The target was the phosphohistidine phosphatase SixA from Ahrensia sp. R2A130.

Target sequence: MTMKTLFILRHAKSSWAQPGVADIERPLNGRGRKQCEMLQSWMQQQGIAPARVVASISARTRETVARIAPALGEASIDYVEAIYAGSVDTYLSEIWATKVESLLLVGHNPTCDELVRYLATPGSLEATTLAVQGYPTSALSILKFDGAWSALGRSSAELTNFVTAKSLETT

Starting binder sequence: QEEDDDDDYDEDDAWDALIRARYLRENGDIEALKKLVRRYRRAFERYLDYPEFRREFGEEVEIVRKLLNQ

The predicted pose of the binder on its target:
């Protein structure tokens, strides 16, 4: 029985500088690009290299993935339209289909927030921080569990890390 | 610290929540819509009046405003 790792990342902060641009096409802003730089540096320092990435097709999620790519190494990357506006059940369907030992899912609120709250066992400092602060842009959750990907459900994984740009700025 | 998004919430939160609100409204899931509005209350209170939001999400803005008054 092998421990599996699920990474849930909300895209970095996006730009509102161009009114009239469709939401799906909104790019990252300057702060969002800095968030990605801090996150990828931290991921490399920790040795975090997910085997597979599933991401929304939006410009802001694509740019987030591209800018953390130094940490992603040889990961396979799939851009999935359903993740853009998907519910927790939609995200779970992609998670349950995973065939490797680690998955990074890059998506959107409110679904990222709802998904991690659903999956995480309660009571840890990390789960409490999420409950109080919400799921800001570029936040990364690390969830660990044993058993099949298809057995992931309510309170079935340990939230071992909840990493925010704010927390990285203070380290 | 110089980045003054001192927030529990930002405009991306409000925008993403309105995308979800549209979906919930179109599917008639009123109880889920009420929960969403309660959860993102502070983001909506802060950003709902921005012109981009009214332009893109006119009906959702009005519905969310009514629910905020519960």

All structures and binding outcomes described here were computed, not measured.

## Design 1: positions 12 and 40

The starting binder, the first reference, received D to H at position 12 and Y to R at position 40. D12, in helix 1, had hydrogen-bonded to target S14 and touched T137; Y40, in helix 2, had rested on target P110. The predicted effect on binding was negative. No reliable binding mode emerged, perhaps because histidine could not reproduce the carboxylate's hydrogen bonds or arginine suited proline poorly.

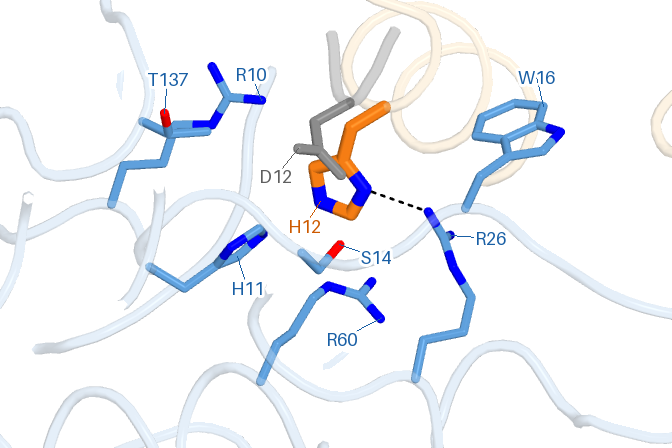
D to H at position 12 near target S14 and T137, with the old side chain gray, the new one orange and target residues blue. Throughout, dashed lines are the polar contacts of just the one model drawn; the text counts only contacts that most of the models share.

## Design 2: positions 3, 20 and 40

The replacements were E to Q at position 3, R to L at 20 and Y to F at 40. E3 had grazed target R31, while R20, in helix 1, had lain against target S87 and P110, Y40's partner, and formed a salt bridge with E114. Relative to the reference, the modelled association weakened. The binder's placement was uncertain, and the lost salt bridge and missing tyrosine hydroxyl were both possible causes.

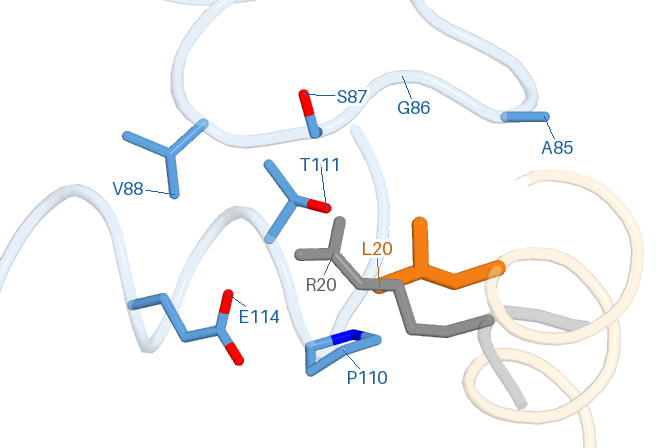
R to L at position 20 near target S87, P110 and E114.

## Design 3: positions 20 and 39

R to A at position 20 accompanied R to Q at position 39. Like R20, binder R39 had formed a salt bridge, in its case with target D113, close to the like-charged R117. With these replacements, predicted affinity fell. No dependable complex was obtained, plausibly because both ion pairs were removed and alanine covered little surface.

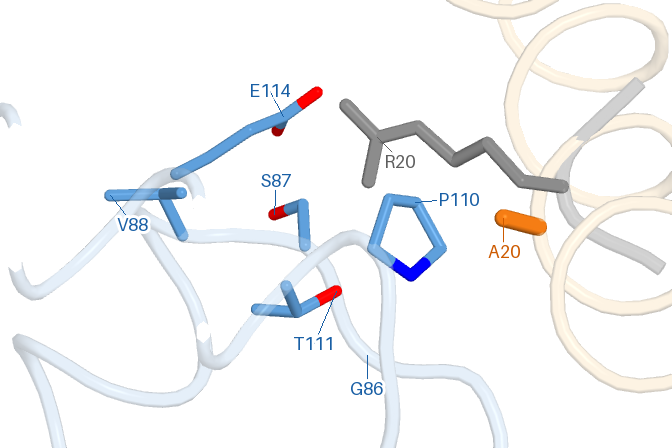
R to A at position 20 near target S87, P110 and E114.

## Design 4: positions 3, 5 and 40

This design combined E to Q at position 3, D to E at 5 and Y to F at 40. The two acidic loop residues had only brushed target R31, whereas Y40 had leaned on target P110. The combination was a predicted loss for binding. Its orientation was unresolved, and the earlier contacts did little to explain why such conservative replacements mattered.

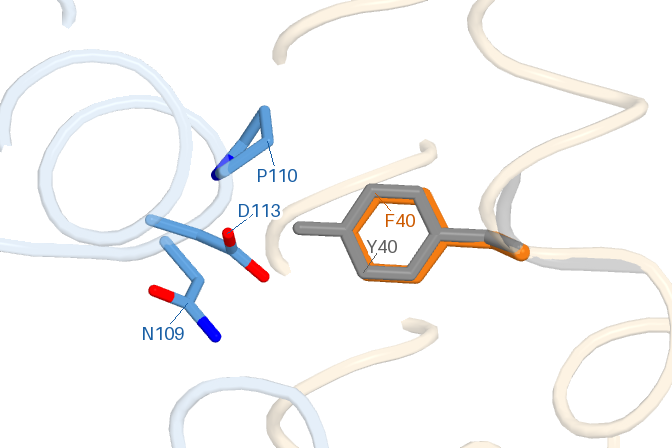
Y to F at position 40 near target P110 and D113, with the variant laid onto the earlier design's pose.

## Design 5: positions 11, 20 and 40

The binder received E to W at position 11, R to I at 20 and Y to H at 40. E11 had paired with target K13 and touched W16; the other two had shared target P110. These replacements were expected to lower affinity. The model found no convincing arrangement, possibly because two salt bridges disappeared together.

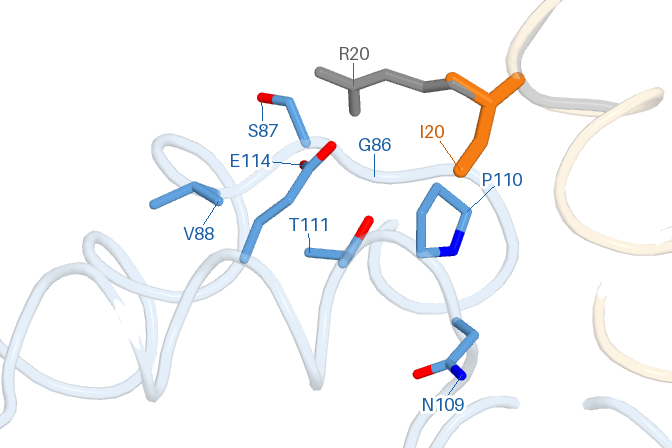
R to I at position 20 near target S87, P110 and E114, with the variant superimposed on the earlier design's pose.

## Design 6: positions 10, 19 and 20

Here the replacements were D to E at position 10, I to D at 19 and R to H at 20. D10 had paired with target K13, I19 had skimmed target D23 and Y84, and R20 had reached target E114. The computed effect on binding was negative. New contacts could not be assigned, but a carboxylate at 19 might have repelled target D23.

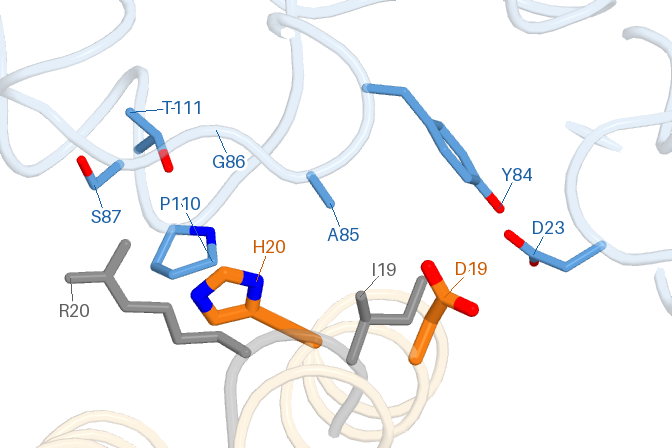
R to H at position 20 and I to D at 19 near target D23, Y84, S87 and P110.

## Design 7: positions 3 and 5

E to N at position 3 and D to I at position 5 altered the two loop residues that had grazed target R31. Relative to the reference, the predicted association was essentially unchanged. Neither new residue made a lasting contact, although binder D12 gained packing against target S14 and binder R20 a hydrogen bond to target T111. This tolerance cast suspicion, without proof, on position 40 in design 4. The starting binder remained the reference.

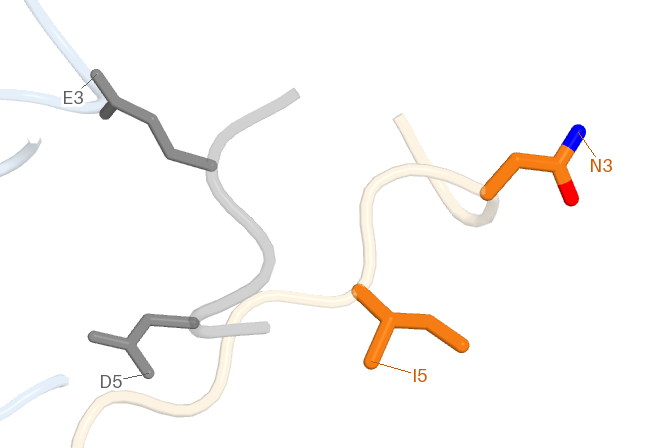
D to I at position 5 and E to N at 3, with the old binder laid onto the new pose and no target residue close enough to draw.

## Design 8: positions 12, 16 and 39

The replacements were D to A at position 12, D to N at 16 and R to P at 39. D12 had bonded to target S14, D16 had formed salt bridges with target R10 and R60, and R39 had paired with target D113. When all three were introduced, predicted affinity fell. No trustworthy complex resulted. Neutralizing the aspartates probably sacrificed charge complementarity, and proline may also have distorted helix 2.

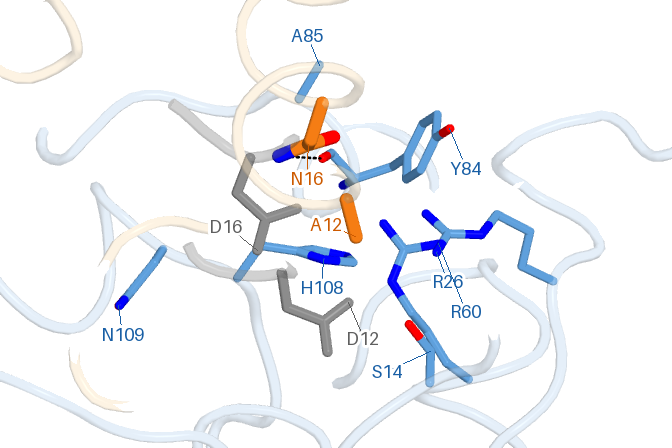
D to N at position 16 and D to A at 12 near target S14, R60 and N109.

## Design 9: positions 8, 20 and 49

This design carried D to L at position 8, R to F at 20 and D to S at 49. D8 had brushed target Q133, R20 had contacted target S87, P110 and E114, and D49 had had no steady partner. The set was a large predicted gain for binding and became the reference.

L8 now touched target G134, S49 stayed free, and F20 kept the S87 and P110 contacts without the salt bridge. Binder D12 gained packing on target H11 and S14, and binder D16 a hydrogen bond to target H108, while binder W15 lost its bond to target D23. A flat aromatic ring may have suited the proline surface, though no replacement was tested alone. Arginine was evidently dispensable at 20, so the earlier losses could have reflected side-chain shape or the accompanying replacements.

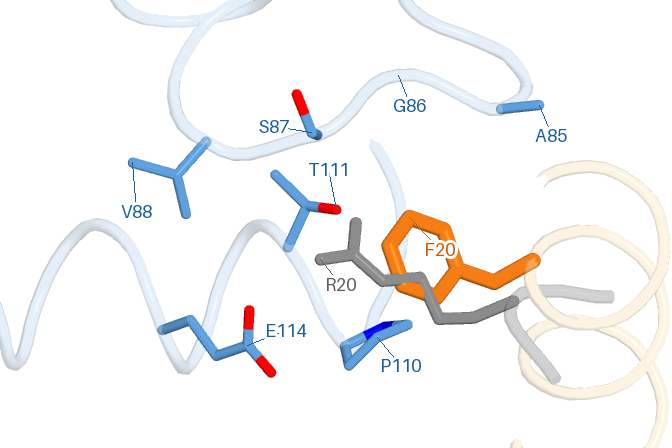
R to F at position 20 near target S87, P110 and E114.

## Design 10: positions 12, 13 and 16

Helix 1 received D to A at position 12, D to L at 13 and D to S at 16. In the new reference, these aspartates had formed salt bridges with target R10, K13, R26 and R60, and hydrogen bonds with H11, S14 and H108. The replacements were expected to lower affinity sharply. The binder had no credible placement, probably because neutral side chains could not satisfy this strongly basic pocket.

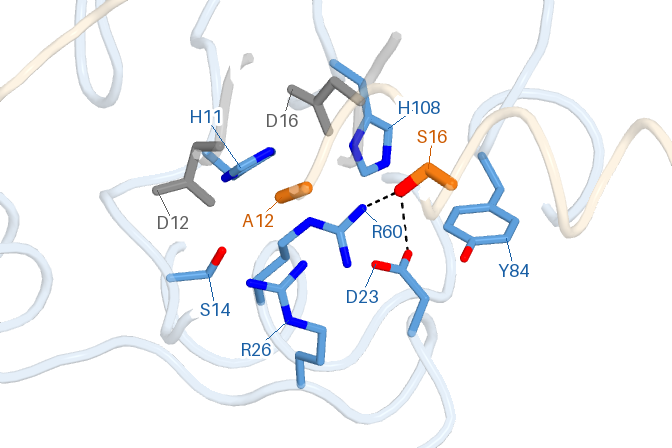
D to A at position 12 and D to S at 16 near target H11, S14, R26, R60 and H108.

## Design 11: positions 11, 15 and 52

The replacements were E to F at position 11, W to F at 15 and E to I at 52. E11 had engaged target K13 and W16, W15 had lain against target A17, D23 and R26, and E52, in helix 3, had hydrogen-bonded to target W16 and touched A17. The predicted effect on binding was negative.

F11 kept only W16, F15 kept D23 and R26, and I52 kept only A17. Binder D12 also lost its salt bridge to target K13. New contacts from binder E2 to target S15 and W16 apparently did not offset the missing polar interactions.

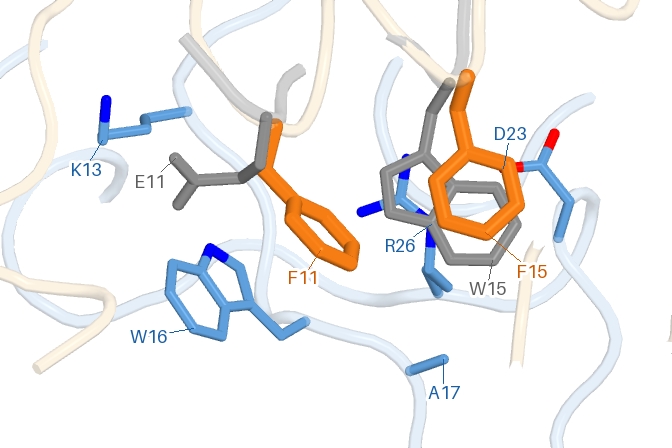
W to F at position 15 and E to F at 11 near target K13, W16, D23 and R26.

## Design 12: positions 8, 47 and 52

L to Y at position 8 was combined with Y to L at 47 and E to D at 52. L8 had touched target G134, while Y47 and E52 had both contacted target W16. Relative to the reference, the modelled association weakened. Y8 and L47 found no stable partners, D52 merely grazed target P19, and binder F53 lost target W16. Despite a new hydrogen bond from binder D13 to target N109, the thinner cover around the tryptophan was probably costly.

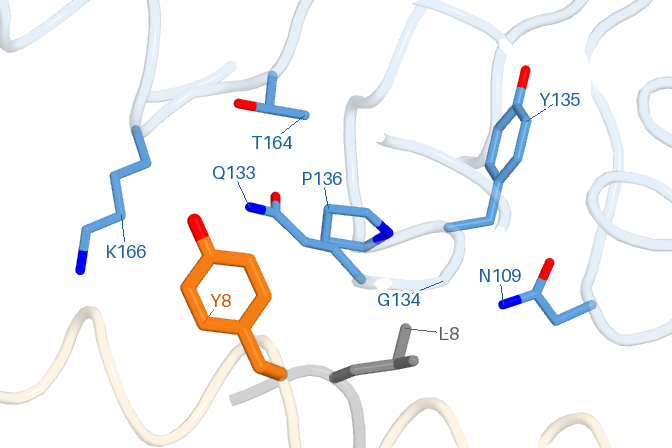
L to Y at position 8 near target Q133, G134 and Y135.

## Design 13: positions 50 and 56

The binder received Y to K at position 50 and E to D at position 56. Y50, in a loop, had rested on target W16; E56, in helix 3, had touched target A22 and D23 and hydrogen-bonded to the D23 backbone. With this pair, predicted affinity fell.

Both new residues made only glancing contact, suggesting that lysine lacked the ring's surface and aspartate the necessary reach. Binder R55 gained a bond to the target V21 backbone, but binder E11 and D12 lost their salt bridges to target K13, and binder E52 its bond to target W16.

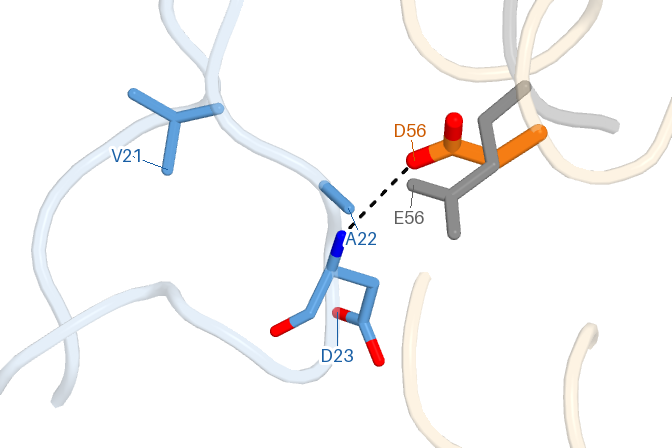
E to D at position 56 near target V21, A22 and D23.

## Design 14: positions 1, 15 and 55

The replacements were Q to D at position 1, W to F at 15 and R to Q at 55. Only W15 had made steady contacts, with target A17, D23 and R26. The set was a predicted gain for binding and was carried forward. F15 retained A17 and R26, Q55 brushed target Q18 and P19, and D1 remained free. These contacts did not explain the gain, but F15 now seemed a less likely cause of the loss in design 11.

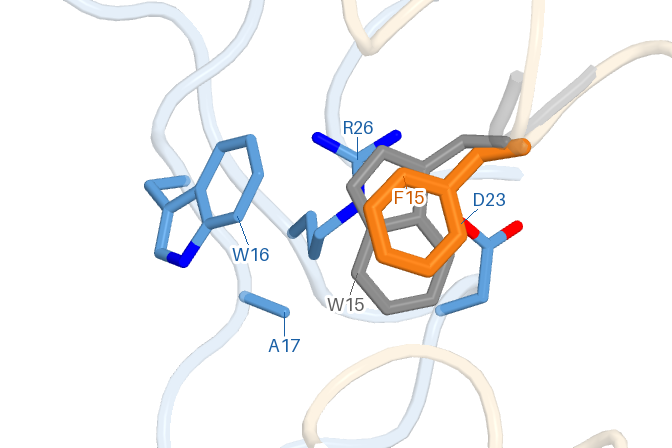
W to F at position 15 near target A17, D23 and R26.

## Design 15: positions 19 and 53

I to V at position 19 accompanied F to A at position 53. I19 had lain against target D23, Y84 and A85, and F53 against target W16. The pair was expected to raise affinity and was kept. V19 held Y84 and A85, and A53 had no lasting partner. Binder D12 lost its salt bridge to target R26, and binder F15 left target A17 and R26. Smaller side chains might have eased crowding, but the contacts alone did not account for the improvement.

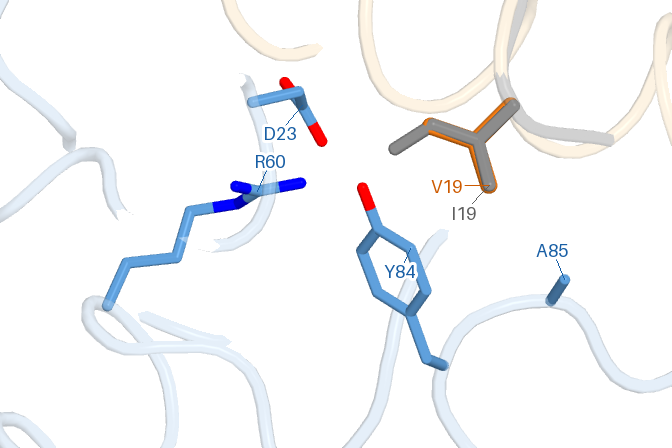
I to V at position 19 near target D23, Y84 and A85.

## What the target favored

Design 15 was the best overall, combining the replacements of designs 9, 14 and 15. It had a confidently modelled interface and far better predicted binding than the starting binder.

Final sequence: DEEDDDDLYDEDDAFDALVFARYLRENGDIEALKKLVRRYRRAFERYLSYPEARQEFGEEVEIVRKLLNQ

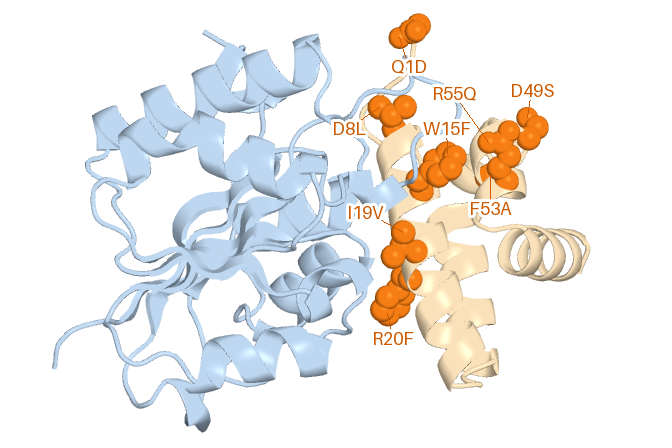
The final complex, with the target pale blue, the binder pale orange and side chains differing from the start as orange spheres.

The predictions favored an acidic core at binder positions 12, 13 and 16, facing target R10, H11, S14, R60 and H108, with binder D10 and E11 pairing with target K13. Around it they favored nonpolar packing: binder F20, L36 and Y40 on target P110, a compact V19 on target Y84 and A85, and F15, Y50 and E52 on target W16. Binder R39 supplied a positive charge for target D113, and binder E56 the length to reach the target D23 backbone.

Because replacements always came in groups, individual preferences remained inferences. The predictions argued against neutralizing the acidic core, shortening the binder's glutamates at 52 and 56, or replacing its R39 or its tyrosines at 40, 47 and 50.